The target was an EfeO-type cupredoxin-like domain-containing protein from an Actinomycetota bacterium.

Target sequence: MFFVATRATLNISSTAFDKSRIVIARNGVLTIRNADRKPYVLTIGATPLTVRAKSSASLRLPQKGTFSIVCAKWPSLVATVVVK

Starting nanobody, numbered sequentially along the chain: QVQLQESGGGLVQSGGSLRLSCAASRNVSSFYFMGWYRQAPGNQRELVASIISSGGTKYVDSVKGRFTISRDIAENTVYLQMNSLNPEDTAVYYCKGILIRRGEVSRYWGKGTQVTVSS

Predicted structure:
């Protein structure tokens, strides 16, 4: 019936996401879990999100579309979130 | 579809130099990120050098001052100039490219080129 999750998680280890692409429902909550010993300042679409070392942070995604998740300091740390 | 093809690997004596090339099937300045990685037997693939769309470069500490990443937009090619090579640099070297288009992230790898540094 519904095949799109309202909650999803991306994990960071060794300066890399565990998935290159994740799909979430509109108004869903994306959680970024950081297993690394350094913090990351991410931009998800146009929204900043700081994830401290060995910690997690979450963001609600209200708009449908395809958005990049990027980190200016660590450009190889990148992924796609699709909001349906 | 993007294709990346490495060349320039080979056998070289310690202290020597090699220049690796990564030819791209599209404009190299359009890549969000391009990088050289290497993998020695028994080890994980590691980033060696990278260049981003703005021209900014980064290097792993073990190659700083010896390796230089650059790009030639007219030739659609990214280079790794490797000087003062030592046996610990022996590995398969891979080119990676990352594109971001309309929010969508795409990743591309070349097939690799062997670099062997003899003592």
């Amino acid at each position: 019936m519904f095949f799109v999750a309202t909650r999803a998680t991306l994990n960071i280890s060794s300066t890399a996401f565990d998935k290159s692409r994740i799909v979430i429902a509109r108004n869903g909550v994306l959680t970024i879990r950081n297993a690394d010993r350094k913090p990351y300042v991410l931009t998800i679409g146009a929204t900043p999100l700081t994830v401290r070392a060995k910690s997690s942070a979450s963001l609600r995604l209200p708009q449908k579309g395809t958005f990049s998740i990027v980190c200016a300091k660590w450009p190889s740390l990148v992924a796609t979130v699709v909001v349906k | 579809q993007v294709q990346l093809q490495e060349s320039g690997g080979g056998l070289v004596q310690s202290g020597g130099s090699l220049r690796l090339s990564c030819a791209a099937s599209r404009n190299v300045s359009s890549f969000y990120f391009m990088g050289w990685y290497r993998q020695a037997p028994g080890n994980q693939r590691e980033l060696v050098a990278s260049i981003i769309s703005s021209g900014g470069t980064k290097y792993v500490d073990s190659v700083k001052g010896r390796f230089t990443i650059s790009r030639d937009i007219a030739e659609n090619t990214v280079y790794l100039q490797m000087n003062s090579l030592n046996p610990e640099d022996t590995a398969v070297y891979y080119c990676k490219g990352i594109l971001i288009r309309r929010g969508e992230v795409s990743r591309y790898w070349g097939k690799g080129t062997q670099v062997t540094v003899s003592s």

All structures and binding changes described here were predicted by computer, and none was measured in the lab.

Mutating the nanobody from F to N at position 33 and from E to Q at position 104 made predicted binding far weaker. In the parent sequence, F33 of CDR1 had rested against the target's P75 and S76, while E104 of CDR3 formed a salt bridge with the target's R21 and lay against its T66. The mutant could not be placed reliably on the target. Asparagine lacks the flat, nonpolar face that suits a proline ring, and glutamine keeps the shape of glutamate without its charge. Either loss could have mattered, and both mutations were dropped.

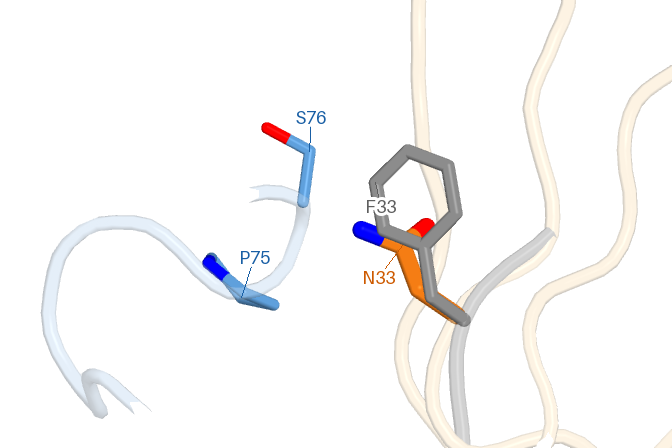
F to N at position 33, laid onto the earlier design's pose, with the old side chain in gray, the new one in orange and the target's P75 and S76 in blue. Throughout, dashed lines are the polar contacts of just the one model drawn; the text counts only contacts that most of the models share.

Given G to L at position 103 and E to D at position 104, the model expected greatly diminished binding. The binder's G103 had made a main-chain hydrogen bond with the main chain of S68, on a strand of the target, and the mutant had no dependable binding mode. Leucine added bulk where two backbones met. Aspartate kept the negative charge but was one carbon shorter, possibly too short to reach the target's R21. The two effects could not be separated, and the parent sequence stayed.

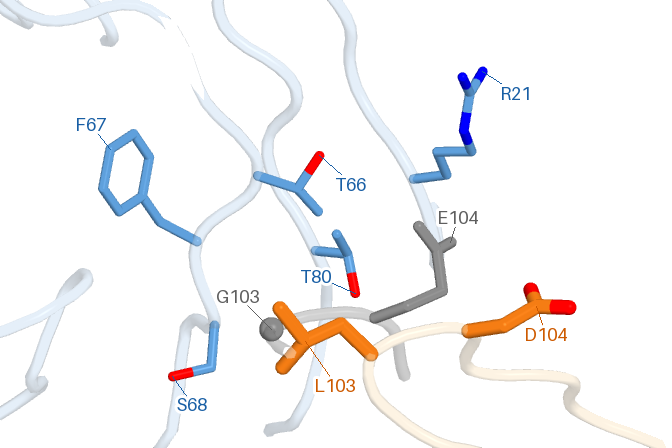
G to L at position 103 and E to D at position 104, with the target's R21, T66, F67, S68 and T80.

With only G to Q at position 103, predicted affinity decreased sharply relative to the parent sequence. Here a single mutation was enough to leave the complex without a credible arrangement. Glutamine can still make main-chain hydrogen bonds, so the bond to the target's S68 was chemically possible. More likely, CDR3 needed glycine's small size, or the backbone angles it can reach, to settle against that strand. The glycine was retained.

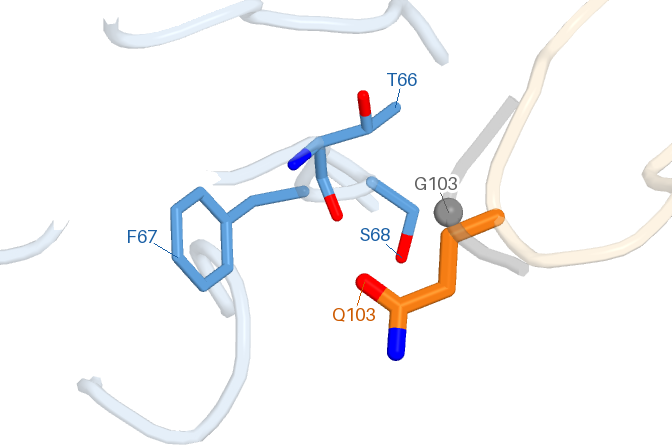
G to Q at position 103, beside the target's T66, F67 and S68.

The mutant with F to Y at position 33 and G to N at position 103 probably bound the target worse. Y33 covered the target's P75 and S76 as phenylalanine had. N103 gave up the backbone pairing with S68 and instead lay along the target's T66, F67 and S68, donating a hydrogen bond to the backbone of T66 and bonding to T80 through its own backbone. Elsewhere, the binder's Y32 lost the target's V70, and its I100 lost S68. The new contacts may have come at the price of a shifted fit, though the tyrosine's share in the result was unknown. Neither mutation was kept.

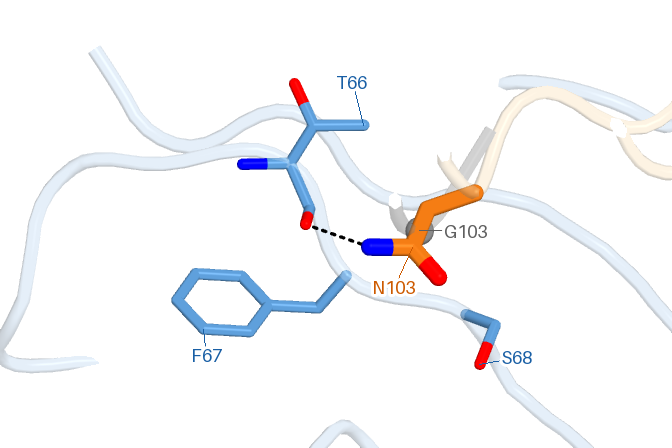
G to N at position 103, with the target's T66, F67 and S68.

Set against the parent sequence, the computed affinity of the mutant with Y to K at position 32 and G to A at position 103 came out far behind. The binder's Y32, in CDR1, had sat on the target's V70 and P75, and the model found no convincing complex for the mutant. Lysine put a flexible, charged chain where a ring had covered nonpolar surface. Alanine added only a methyl group, but even that restricts a backbone. Either could have been responsible, and both were discarded.

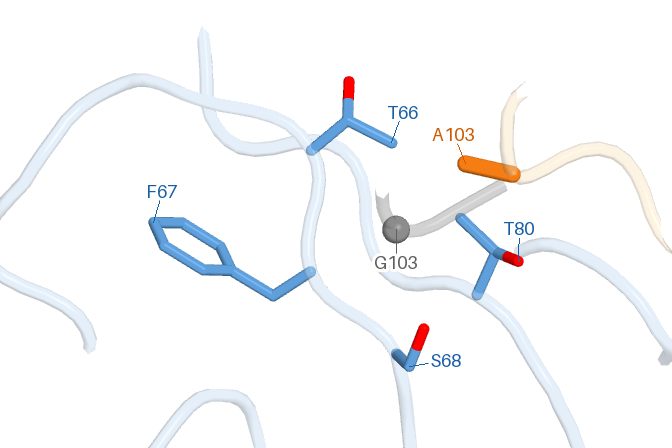
G to A at position 103, near the target's T66, F67, S68 and T80.

Changing R to S at position 101 made predicted binding essentially no different. Although this residue was in the binder's CDR3, neither arginine nor serine made lasting contact with the target, which probably explained why such a large change in size and charge mattered so little. The parent sequence kept its arginine.

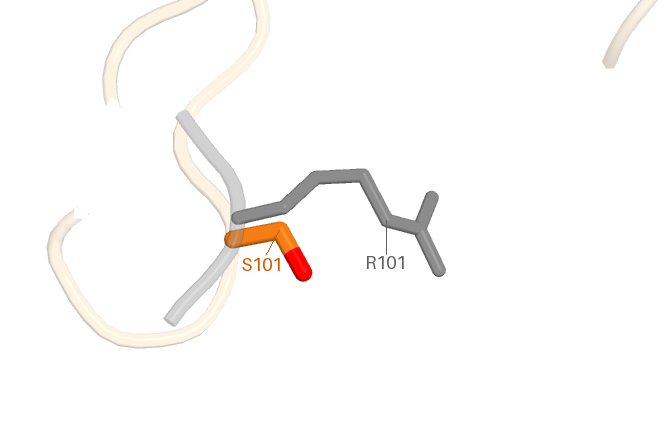
R to S at position 101, with no target residue close enough to be drawn.

Given I to T at position 52 and G to N at position 103, the model expected diminished binding. In the binder's CDR2, T52 still touched the target's P75, as isoleucine had, though threonine is smaller and more polar. N103 behaved as before, trading the backbone bond with S68 for contacts along the target's T66 to S68 and hydrogen bonds to T66 and T80. The binder's I100 again came off S68. Seeing the same rearrangement with a different partner mutation pointed toward the asparagine, without clearing the threonine. Both were left behind.

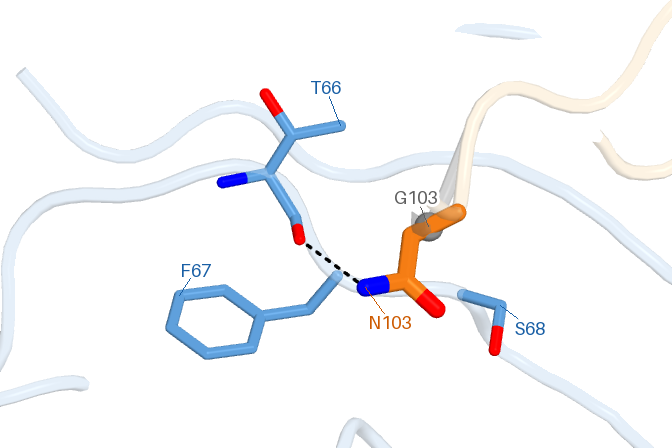
G to N at position 103, shown against the target's T66, F67 and S68.

With R to L at position 107, predicted affinity increased relative to the parent sequence. The binder's R107, in CDR3, had hydrogen-bonded to the backbone of V78 in a target loop, whereas leucine only grazed that valine. The contacts did not explain the gain, since a bond was lost and little replaced it. One possibility is that a long, positively charged side chain cost more beside this nonpolar residue than its hydrogen bond repaid. This mutant became the parent sequence.

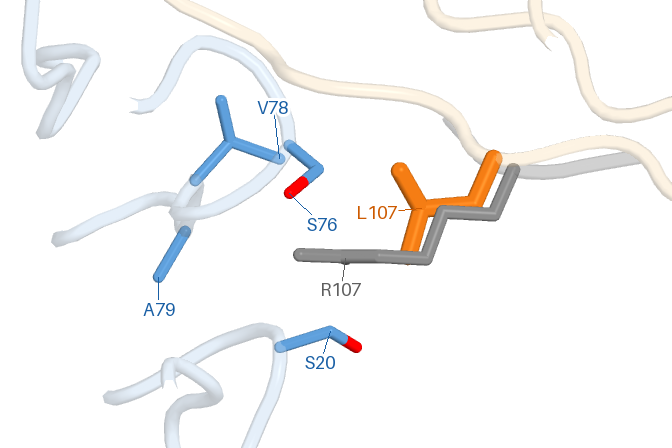
R to L at position 107, with the target's S20, S76, V78 and A79.

Made on the new parent sequence, the mutant with R to S at position 101 probably bound the target about equally. Once more, neither side chain engaged the target in any consistent way. Removing a positive charge was therefore not enough by itself to help at every CDR3 position. The serine was not carried forward.

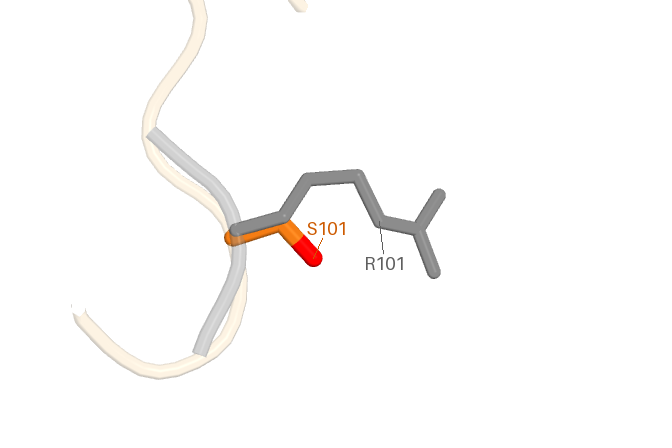
R to S at position 101, without any target residue near enough to show.

The modelled affinity of the mutant with R to L at position 102 and G to R at position 103 came out far behind that of the parent sequence. The binder's R102 had only brushed the target's T66, while G103 held the backbone bond to S68. No trustworthy placement emerged for the mutant. Given the earlier glutamine result, a long side chain at 103 was the likelier culprit, although the leucine was not tested alone. Neither was adopted.

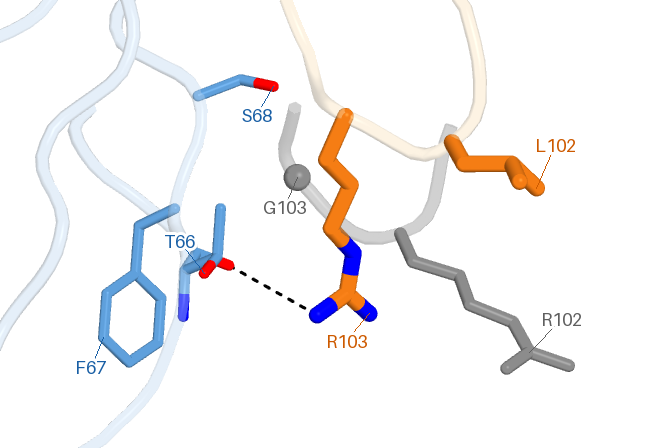
R to L at position 102 and G to R at position 103, with the target's T66, F67 and S68.

Mutating F to D at position 33 made predicted binding far weaker, and the nanobody no longer had a well-defined position on the target. This time the loss of the binder's F33 was isolated. Its ring had covered the target's P75 and S76, and a short carboxylate would cover little of that surface while being costly to take out of water. Tyrosine had preserved those contacts and the asparagine-containing mutant had not docked reliably, so the site appeared to favor an aromatic ring. F33 stayed.

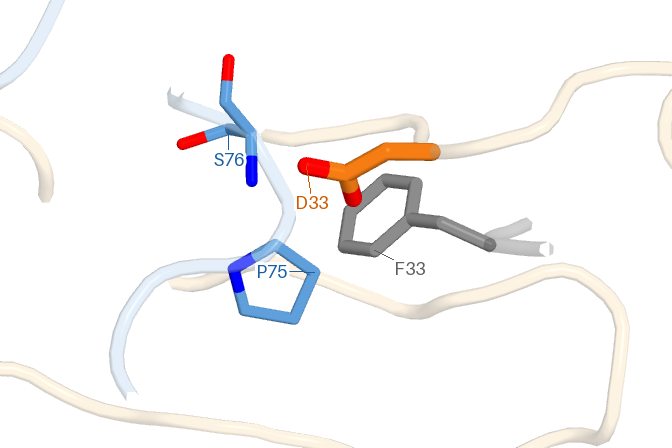
F to D at position 33, next to the target's P75 and S76.

Given S to R at position 53 and R to P at position 102, the model expected severely diminished binding and could not settle on a complex. The old contacts offered little explanation, because the binder's S53, in CDR2, had no consistent partner and its R102 only skimmed the target's T66. Proline might have distorted CDR3 just before G103, or arginine might have crowded the neighboring I52. Both mutations were dropped.

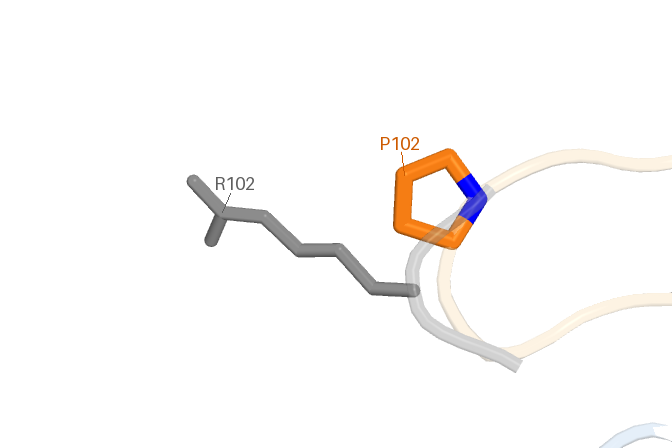
R to P at position 102, with no target residue within drawing distance.

With Y to N at position 32, predicted affinity decreased steeply relative to the parent sequence. In that parent, the binder's Y32 spanned the target's V70, P75 and V78, while the mutant yielded no reliable docked structure. A small polar amide probably could not cover a patch made of two valines and a proline, a reading that also fitted the earlier lysine mutant. The tyrosine was kept.

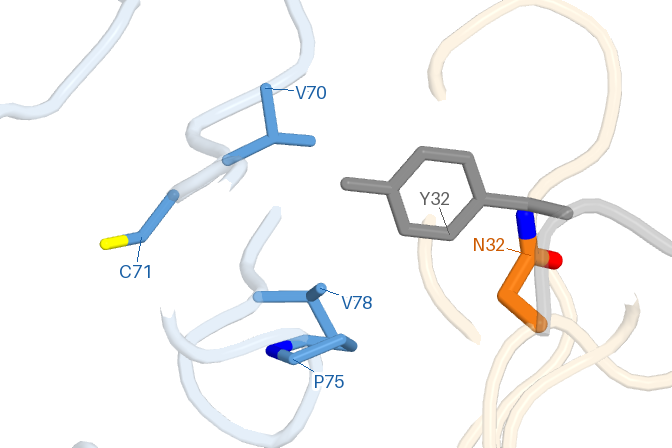
Y to N at position 32, with the target's V70, C71, P75 and V78.

The mutant with G to P at position 103 probably bound the target much worse, and its placement was uncertain. Proline has no backbone NH to donate and is the most conformationally restricted residue, making it a poor stand-in for a glycine paired with the target's S68. Every mutant that replaced this glycine had ranked lower, which suggested a need for flexibility or a very close approach. G103 remained.

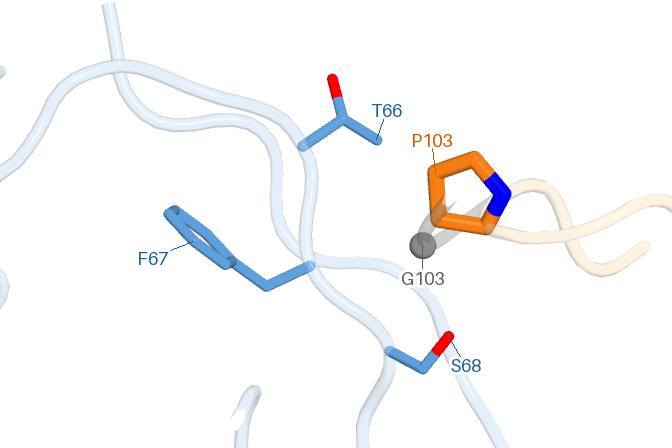
G to P at position 103, alongside the target's T66, F67 and S68.

For V to I at position 105, computed affinity came out far behind the parent sequence. The binder's V105, in CDR3, had nestled among the target's S68, V78 and A79, with its backbone hydrogen-bonded to T80. Isoleucine is just as hydrophobic and only one carbon larger, yet the model lost confidence in the complex. The space was probably already full, so that extra volume would push the backbone away from T80. Valine was retained.

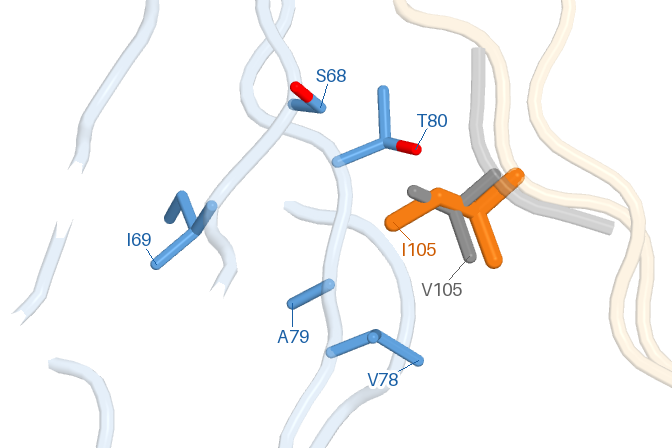
V to I at position 105, among the target's S68, I69, V78, A79 and T80.

Changing R to G at position 102 together with L to Q at position 107 made predicted binding stronger. The binder's G102 remained only marginally in touch with the target's T66, while Q107 settled against V78, which leucine had merely grazed. Glutamine's unbranched stem may have fitted the valine better while leaving a neutral amide toward water. Glycine may also have eased the bend of CDR3 beside G103. Neither could be credited alone, and both entered the parent sequence.

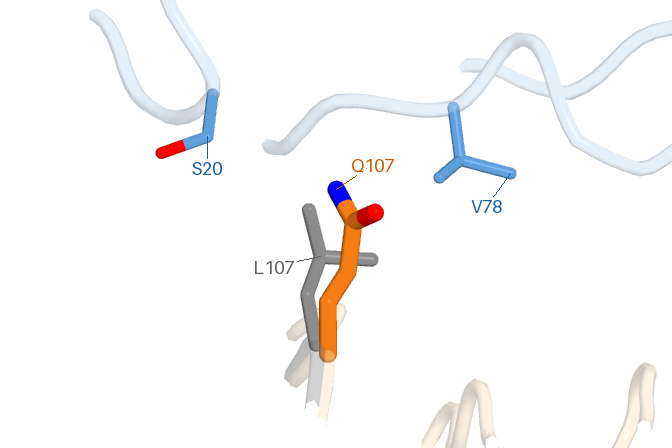
L to Q at position 107, with the target's S20 and V78.

Given V to Y at position 105 and Q to N at position 107, the model expected greatly diminished binding, with no dependable structure for the complex. Tyrosine was far bulkier than the isoleucine that had already fared poorly between the target's S68, V78 and A79, so crowding was the likely cause. The shorter asparagine might also have lost glutamine's contact with V78. The parent sequence stayed.

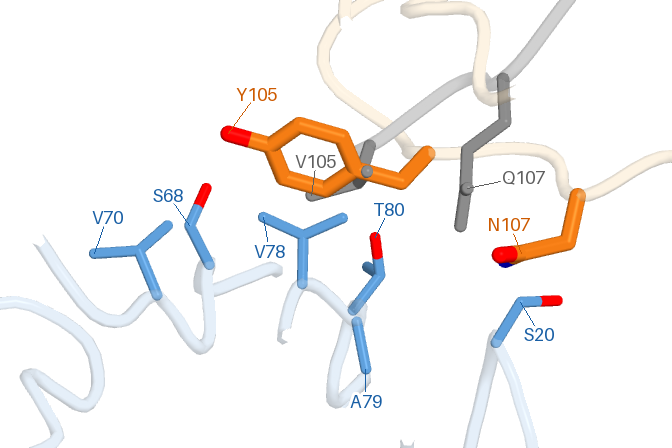
V to Y at position 105 and Q to N at position 107, with target residues including S68, V78, A79 and T80.

The best design overall differed from the start by R to G at position 102 and R to Q at position 107. It was predicted to bind far better than the starting nanobody, with a confidently modelled interface.

Final sequence: QVQLQESGGGLVQSGGSLRLSCAASRNVSSFYFMGWYRQAPGNQRELVASIISSGGTKYVDSVKGRFTISRDIAENTVYLQMNSLNPEDTAVYYCKGILIRGGEVSQYWGKGTQVTVSS

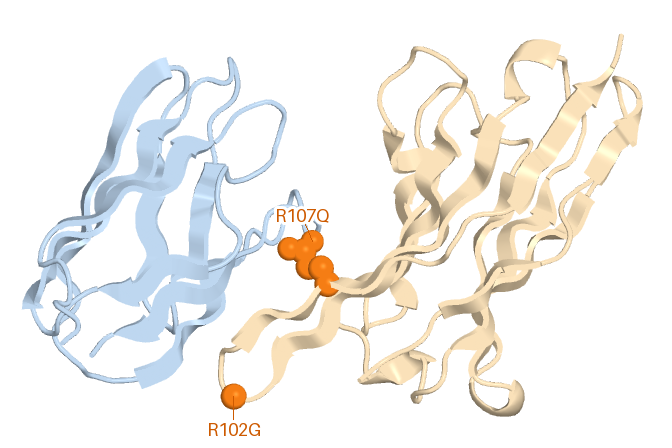
The whole final complex, with the target in pale blue, the binder in pale orange and the side chains that differ from the start as orange spheres.

For this target, the predictions favored aromatic rings at binder positions 32 and 33, covering the target's V70, P75, S76 and V78. In CDR3 they favored glycine at 103 for backbone pairing with S68, and valine at 105 for a snug fit beside S68, V78 and A79 with a backbone bond to T80. Glutamate at 104 kept the salt bridge to R21, though it was never changed alone. The binder's I52 on P75, K58 bonded to the backbone of K73, I98 on V78 and I100 on S68 completed the interface, but these were tested little or not at all.

The modelled gains came from a neutral side chain in place of arginine at 107, best as glutamine together with glycine at 102, while position 101 was indifferent to serine. The predictions argued against small polar or charged residues at 32 and 33, any of the tested replacements for glycine at 103, and anything larger than valine at 105.